Antibody Fv variants against an SCP2 domain-containing protein

The target was an SCP2 domain-containing protein from Bacillales.

Target sequence: MSEQVTNASLAEIKQYIEKELNENPAPIADVNVVYQFDLTGDEEDSFQLQLNGGQAKVVPTSETTADCTLVMSADSFRKFLTGKLSGTVAFMTGKLKIKGELAKAMKLEQILKQYNING

Starting Fv, numbered sequentially along each chain: VH: EVQLVESGGGLVQPGGSLRLSCAASGFTFSFYFMNWVRQAPGKGLEWVGEIQAKDVGGTTHYAESVKGRFTISRDDSKNSLYLQMNSLKTEDTAVYYCARLHANIIDDGGDNGYNMPWGQGTTVTVSS VL: DIVMTQTPLSLSVTPGQPASISCKSSQSLDPSNDDFDFNWVLQKPGQSPQRLIYEISNRASGVPDRFSGSGSGTDFTLKISRVEAEDVGVYYCMQIGIPTTFGQGTKLEIK

The predicted pose of the binder on its target:
């Protein structure tokens, strides 16, 4: 599972995240946060994970203001999703930059650990 | 305007204790990891330790030379960083700086997190 | 602990001439390694340290473009294309980690 995310396209990863979170909404049932990912490097991209009352949407970044923006390389993003990069270590070393509250980024990490994305 | 102001330095005998304070202003203190760095007279910079943001557990780490003798703490309600120094040695004589070393918070207030503010330092002298 | 070794430890430079400072780390600080952050710091006489370069090659805000950083792996270089009187001070390389470590410093003086 985690090897498939490591090798998947960003489009495939986005679809997978949305599917997994909606199929098992208990960890996000009380979460109402707009996360934004600004990916840097060879795979530049910007998209939002919108969590609202147990529903998840992954959409391209638009005029919707995010509550927490995570800035990282696409490589670091894949490692973050699969649990191979700790959010705290990434933040300490500058591989993860945050606009907004650090607590929201750490919450997302804890949420994602509850899904098979990590393997 | 970002400011860090250290206080509490002074003269103390070997084996004594001293508590340093650092008052922060001009940024959201609770978002940041904070550090102590020292500089002995005529010497280079030496990292003393860090305290992480409370939102990621508030974990502290120390240089081996001070481990077990120094304790870093923070009070986010007072925008303050502290260094408790016990069992002081003559080798601890230095200017002590409070510093924000990590450039990982992107803030809308004009500080985009790439600046590394340091205080002006407070002097600790450990002498018989 | 990552040991940072600077050369030279002292430089005396005629104004307008270039200067170059080397820093070697005891372990690789490759950008693909998520554990480390490499920086250059300047302490001017009577002042607190200030960041010059972050993430190997990026100039901090307000740093003149005559300063440039480069390197990879264990070998890093700070260059000043044209030294000015205001550039005097002690230059340190620094890696941010647990523990955070500094080089010994390079004192730059005007000849």
């Amino acid at each position: 599972m985690s090897e498939q995310v490591t090798n998947a396209s960003l489009a495939e990863i986005k679809q997978y995240i949305e599917k997994e979170l909606n199929e098992n909404p208990a960890p996000i049932a009380d979460v109402n946060v707009v996360y934004q990912f600004d990916l840097t490097g060879d795979e530049e991209d910007s998209f939002q994970l919108q969590l609202n009352g147990g529903q998840a949407k992954v959409v391209p970044t638009s005029e919707t203001t995010a509550d927490c923006t995570l800035v990282m390389s696409a490589d670091s993003f894949r490692k973050f999703l699969t649990g191979k990069l700790s959010g705290t270590v990434a933040f300490m070393t500058g591989k993860l930059k945050i606009k907004g509250e650090l607590a929201k980024a750490m919450k997302l990490e804890q949420i994602l650990k509850q899904y098979n994305i990590n393997g | 305007e970002v400011q860090l102001v250290e206080s509490g330095g002074g003269l103390v005998q070997p084996g004594g204790s001293l508590r340093l304070s650092c008052a922060a202003s001009g940024f959201t203190f609770s978002f940041y990891f904070m550090n102590w760095v020292r500089q002995a007279p005529g010497k280079g910079l030496e990292w003393v330790g860090e305290i992480q943001a409370k939102d990621v557990g508030g974990t502290t780490h120390y240089a081996e030379s001070v481990k077990g003798r120094f304790t870093i703490s923070r009070d986010d309600s007072k925008n303050s960083l502290y260094l408790q120094m016990n069992s002081l040695k003559t080798e601890d004589t230095a200017v002590y700086y409070c510093a924000r070393l990590h450039a990982n918070i992107i803030d809308d207030g004009g500080d985009n997190g790439y600046n590394m503010p340091w205080g002006q330092g407070t002097t600790v002298t450990v002498s018989s | 602990d990552i040991v940072m070794t600077q050369t030279p430890l002292s430089l005396s430079v005629t104004p307008g001439q270039p200067a170059s400072i080397s820093c070697k780390s005891s372990q690789s600080l490759d950008p693909s390694n998520d554990d480390f952050d490499f920086n250059w710091v300047l302490q001017k006489p009577g002042q607190s340290p200030q960041r010059l370069i972050y993430e190997i090659s990026n100039r901090a805000s307000g740093v003149p473009d005559r300063f440039s950083g480069s390197g990879s792996g264990t070998d890093f270089t700070l260059k000043i294309s044209r030294v000015e009187a205001e550039d005097v001070g002690v230059y340190y390389c620094m890696q941010i980690g647990i523990p955070t470590t500094f080089g010994q410093g390079t004192k730059l003086e005007i000849k």

Nothing was measured in the lab, so every structure and every effect on binding described here is a computed prediction.

The first mutant changed VL Asp37 to Gly in CDR-L1. The starting design could not be placed reliably on the target, so the aspartate had no assignable contacts. With this swap introduced, binding was predicted to stay about the same. The mutant's placement was also uncertain, leaving no structural explanation, and the starting design remained the template, the design on which further swaps were made.

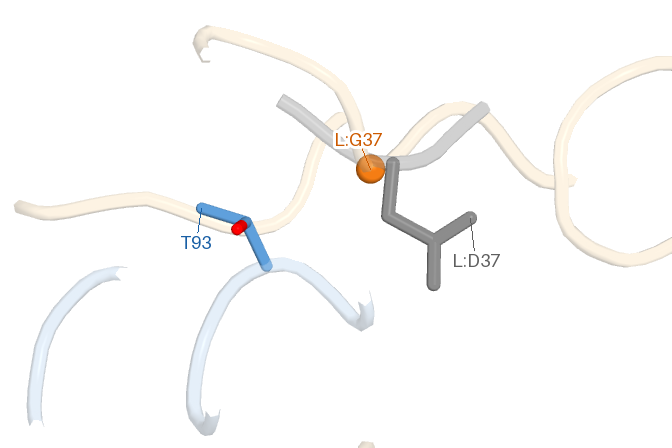
VL Asp37 to Gly, with the old side chain in gray, the new residue in orange and target Thr93 in blue. Dashes in these pictures mark polar contacts in a single prediction; the text counts only contacts that most of the models share.

In CDR-H3, VH His102 to Gly removed a bulky ring whose contacts were likewise unknown. All told, this variant was predicted to bind the target more strongly. The complex now had a credible arrangement, in which Gly102 just grazed target Met92. So slight a contact suggested that the gain came from removing an obstruction or letting the loop bend more freely. This mutant became the template.

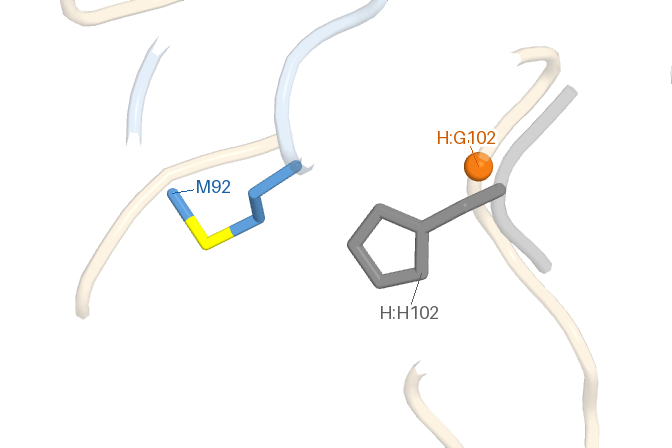
VH His102 to Gly, shown with target Met92.

VL Ile96 to Gln put a polar amide in CDR-L3, where the isoleucine had brushed target Met92 and Thr93. Relative to the template, the swap was predicted to be detrimental to binding. The mutant had no dependable placement from which to read new contacts. Glutamine may have been a poor neighbor for the methionine, since an amide is costly to shield from water unless it finds hydrogen-bond partners. Ile96 was kept.

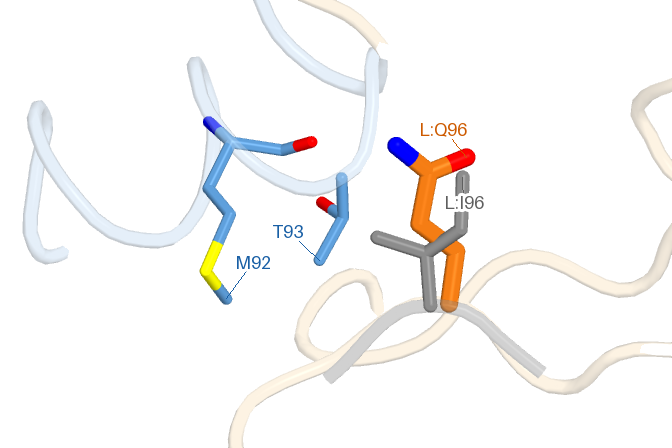
VL Ile96 to Gln, with the mutant laid onto the earlier design's pose beside target Met92 and Thr93.

VL Phe36 to Met exchanged an aromatic ring in CDR-L1 for a flexible nonpolar chain. The phenylalanine had used its backbone to hydrogen-bond to target Lys95. This variant's predicted affinity sank far below the template's. Its position on the target became uncertain, and a backbone contact did not explain such sensitivity to the side chain. An effect on the loop's shape was possible, and the swap was dropped.

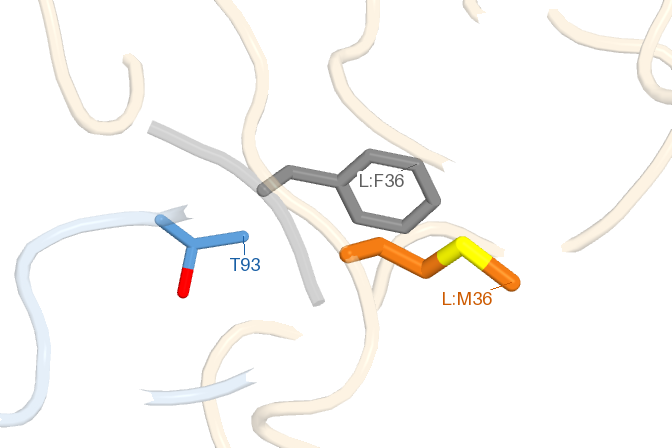
VL Phe36 to Met, shown with target Thr93.

VH Ile105 to Gly removed a CDR-H3 side chain that had rested against target Phe91. When the swap was applied, computed binding went down. No reliable arrangement of the complex remained. The likely cause was the loss of a nonpolar surface suited to the phenylalanine ring, perhaps together with unhelpful slack in this part of the loop. The template kept Ile105.

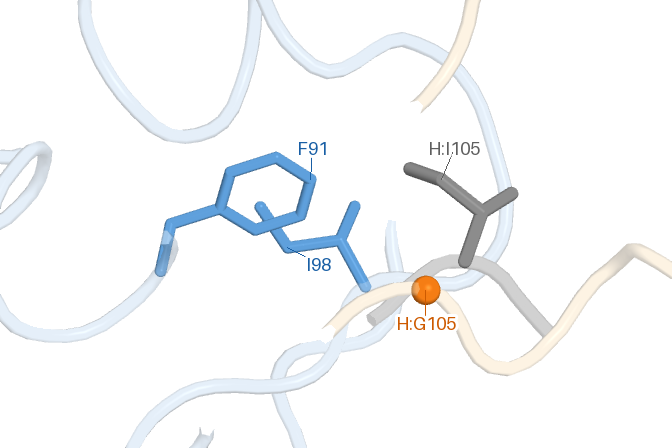
VH Ile105 to Gly, shown with target Phe91 and Ile98.

VH Phe33 to Asn altered CDR-H1, where the ring had lain against target Thr88, Phe91 and Met92. With asparagine there, the binder was predicted to hold the target far less firmly. The mutant could not be positioned with any certainty. Those target residues formed a largely hydrophobic patch on a helix, which a short polar side chain probably could not cover as a broad aromatic ring had. Phe33 stayed.

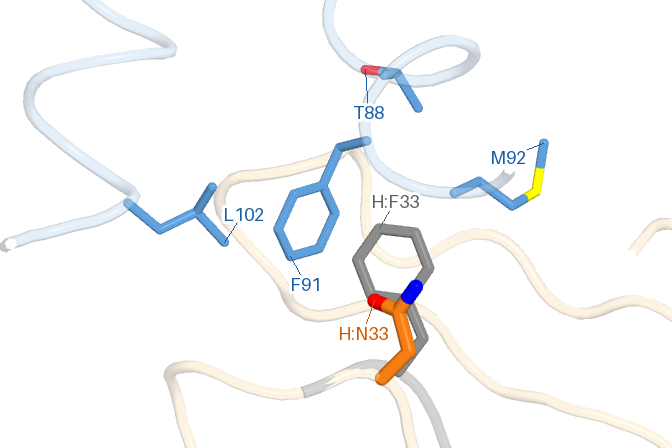
VH Phe33 to Asn, shown with target Thr88, Phe91, Met92 and Leu102.

VH Ala103 to Gly took a methyl group from the CDR-H3 residue next to VH Gly102. The alanine had made only glancing contact with target Lys97. Once this swap was introduced, modelled binding improved greatly. Gly103 formed a backbone-to-backbone hydrogen bond with target Phe91, while VH Phe33 gained contact with target Leu102 and VH Ile105 with target Ile98. In exchange, VH Asn104 gave up its packing and hydrogen bond with target Phe91, and the backbone of VL Asn33 lost its bond to target Lys95.

Glycine can adopt backbone angles that are unfavorable for alanine, and the spread of these changes suggested that the loop had settled differently, seating the nearby hydrophobic side chains better. This mutant, carrying both glycine swaps, became the template.

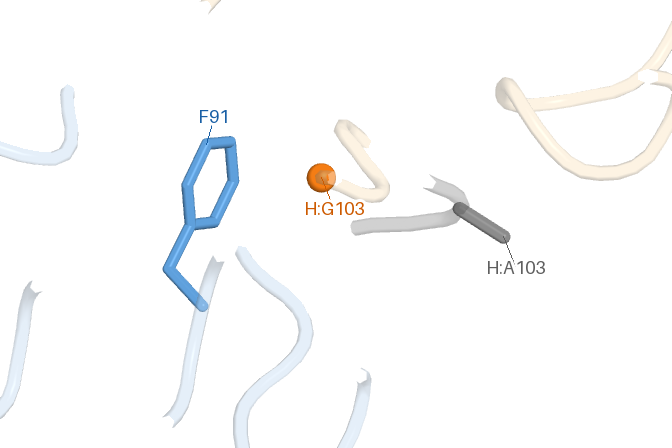
VH Ala103 to Gly, with the old binder laid onto the new pose beside target Phe91.

VH Val56 to Trp enlarged a CDR-H2 residue that had sat among target Thr88, Leu102, Ala103 and Met106, all in helices. On balance, the variant was expected to bind more weakly. Tryptophan reached target Gly87, Phe91 and Ala105 and kept the valine's partners except Ala103, and VH Asp55 picked up target Leu102. However, VH Phe33 lost that leucine, and the backbone of VL Asp34 lost its hydrogen bond to target Thr93. The rigid indole probably shifted the Fv enough to outweigh its extra local contacts, and the swap was not carried forward.

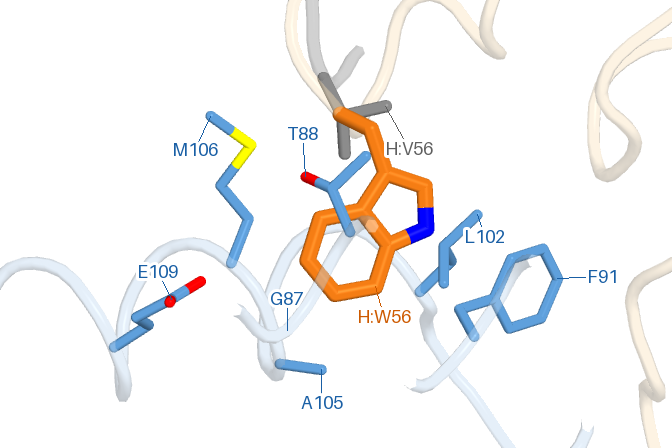
VH Val56 to Trp, shown with target Gly87, Thr88, Phe91, Leu102, Ala105, Met106 and Glu109.

VH Asn104 to Ile changed a CDR-H3 residue that had leaned on target Lys97 and paired, backbone to backbone, with target Ile98 in a strand. The prediction was that this swap was neutral for binding. Isoleucine made the same contacts. Because the hydrogen bond belonged to the main chain, a polar and a nonpolar side chain of similar size could apparently serve equally well. The template retained Asn104.

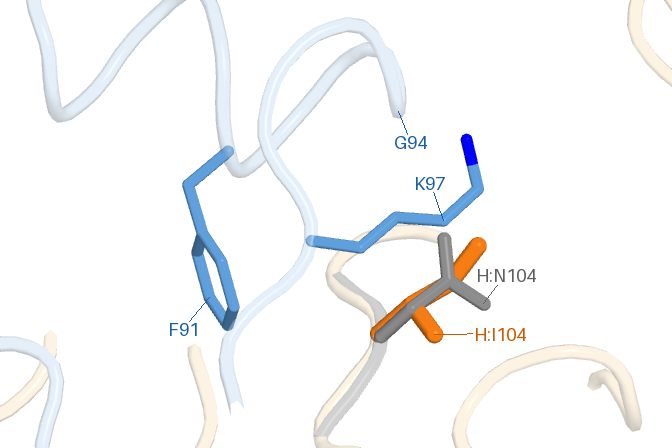
VH Asn104 to Ile, shown with target Phe91, Gly94 and Lys97.

VL Ile96 to Trp returned to CDR-L3, where the isoleucine now lay against target Met92. The mutant's computed affinity fell far below that of the template. Tryptophan touched target Val89, Met92 and Thr93, but the hydrogen bond from the VL Asp34 backbone to target Thr93 disappeared. The large ring may have crowded the helix and disturbed the neighboring CDR-L1. Taken with the glutamine mutant, this suggested a preference for a nonpolar side chain of moderate size, and Ile96 again stayed.

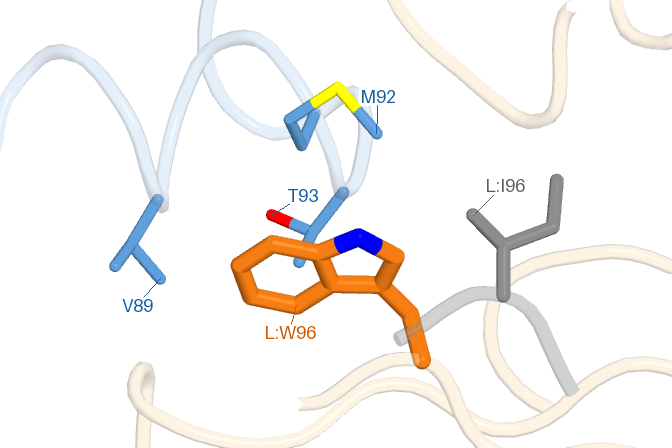
VL Ile96 to Trp, shown with target Val89, Met92 and Thr93.

VL Phe36 to Arg brought a positive charge into CDR-L1, at the residue whose backbone still bonded to target Lys95. With the swap applied, predicted binding stayed roughly flat. Arginine preserved that bond, and VL Ile96 lost contact with target Met92 at no evident cost. An aromatic ring therefore seemed unnecessary here. The flat guanidinium group might have supported the loop in a way methionine could not, but the contacts did not account for the difference. The template was unchanged.

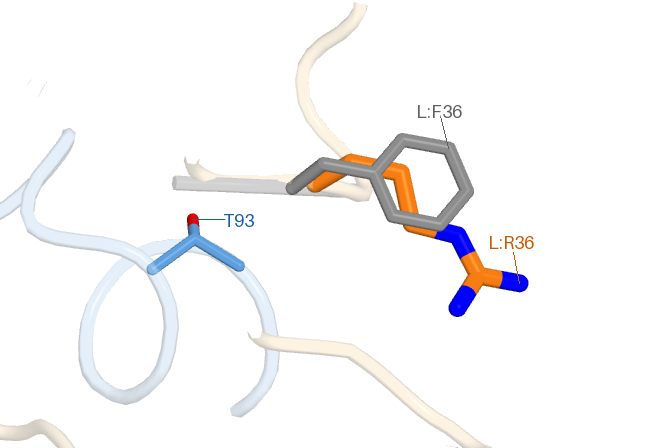
VL Phe36 to Arg, shown with target Thr93.

VH Val56 to Met placed a longer, unbranched chain where valine had met target Thr88, Leu102, Ala103 and Met106. With methionine, the modelled binder held the target about as firmly as before. The new side chain traded target Ala103 for Phe91. VH Asp55 and VH Ile105 gained target Leu102, while VH Phe33 lost it, VH Ile105 left target Ile98, and VH Gly103 lost its hydrogen bond with target Phe91.

Methionine was probably pliable enough to fit where tryptophan had fitted poorly, with gains and losses cancelling. The result also suggested that the Gly103 hydrogen bond alone did not explain that glycine's benefit. Val56 was kept.

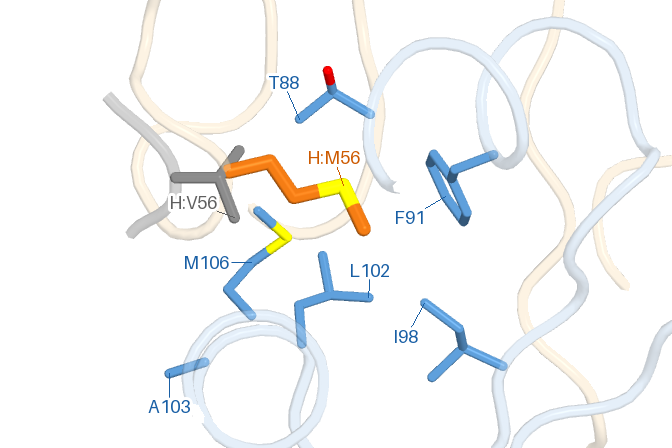
VH Val56 to Met, shown with target Thr88, Phe91, Ile98, Leu102, Ala103 and Met106.

VH Tyr114 to Trp exchanged one aromatic residue for another in CDR-H3, where the tyrosine had rested on target Lys97. With tryptophan introduced, binding was expected to remain much the same. The new ring touched the same lysine and added no partner. Either ring presumably offered an adequate face for the lysine's long side chain, and Tyr114 remained in the template.

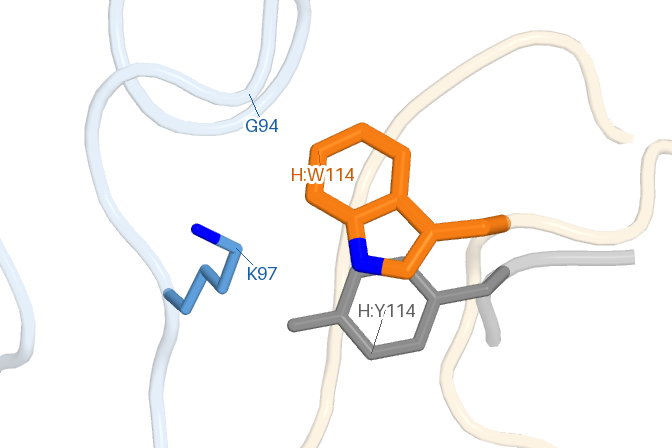
VH Tyr114 to Trp, shown with target Gly94 and Lys97.

VH Phe31 to Lys changed a CDR-H1 residue that had lain against target Glu101. All told, the variant was predicted to bind more strongly than the template. In place of that contact, lysine donated a hydrogen bond to the backbone of target Gly100, in a loop. A flexible, positively charged side chain probably suited this polar, acidic spot better than a hydrophobic ring, although no salt bridge to the glutamate appeared. The swap was kept.

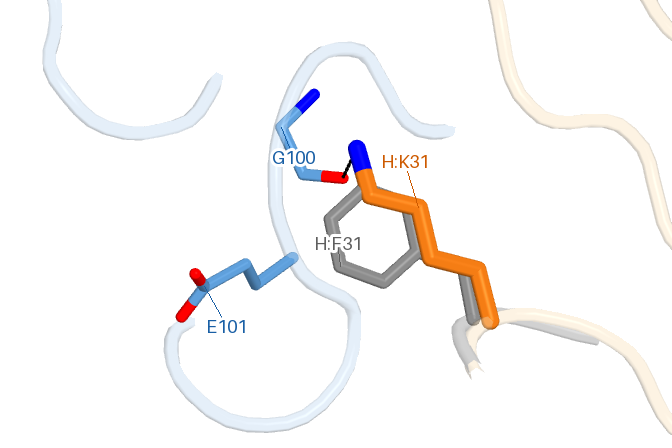
VH Phe31 to Lys, shown with target Gly100 and Glu101.

The best design overall combined VH Phe31 to Lys, VH His102 to Gly and VH Ala103 to Gly with an unchanged VL. It was predicted to bind far better than the starting design, and its interface was modelled with confidence.

Final Fv: VH: EVQLVESGGGLVQPGGSLRLSCAASGFTFSKYFMNWVRQAPGKGLEWVGEIQAKDVGGTTHYAESVKGRFTISRDDSKNSLYLQMNSLKTEDTAVYYCARLGGNIIDDGGDNGYNMPWGQGTTVTVSS VL: DIVMTQTPLSLSVTPGQPASISCKSSQSLDPSNDDFDFNWVLQKPGQSPQRLIYEISNRASGVPDRFSGSGSGTDFTLKISRVEAEDVGVYYCMQIGIPTTFGQGTKLEIK

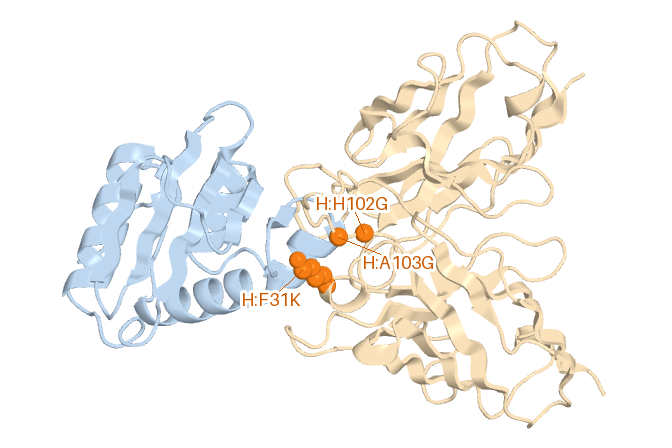
The whole final complex, with the target in pale blue, the binder in pale orange and the side chains that differ from the start as orange spheres.

The predictions favored a binder that covered the target's hydrophobic helical surface with nonpolar side chains of suitable size. That meant an aromatic ring at VH 33 over target Thr88, Phe91, Met92 and Leu102, and isoleucine at VH 105 against target Phe91 and Ile98. It also meant valine or methionine at VH 56 near target Leu102 and Met106, and isoleucine at VL 96 beside target Met92.

They also favored glycines at VH 102 and 103, in a CDR-H3 whose residues 104 and 106 paired through their backbones with target Ile98, and lysine at VH 31 to reach the backbone of target Gly100. In the best design, VL Asp34 and VL Glu55 formed salt bridges with target Lys79 and Lys97 respectively, though neither acidic residue was varied. There was latitude for asparagine or isoleucine at VH 104, tyrosine or tryptophan at VH 114, and phenylalanine or arginine at VL 36.

The predictions weighed against polar amides at VH 33 and VL 96, glycine at VH 105 and methionine at VL 36. They also disfavored tryptophan at VH 56 and VL 96, where the larger ring touched more of the target but came with the loss of the VL Asp34 backbone bond to target Thr93 and with weaker computed binding.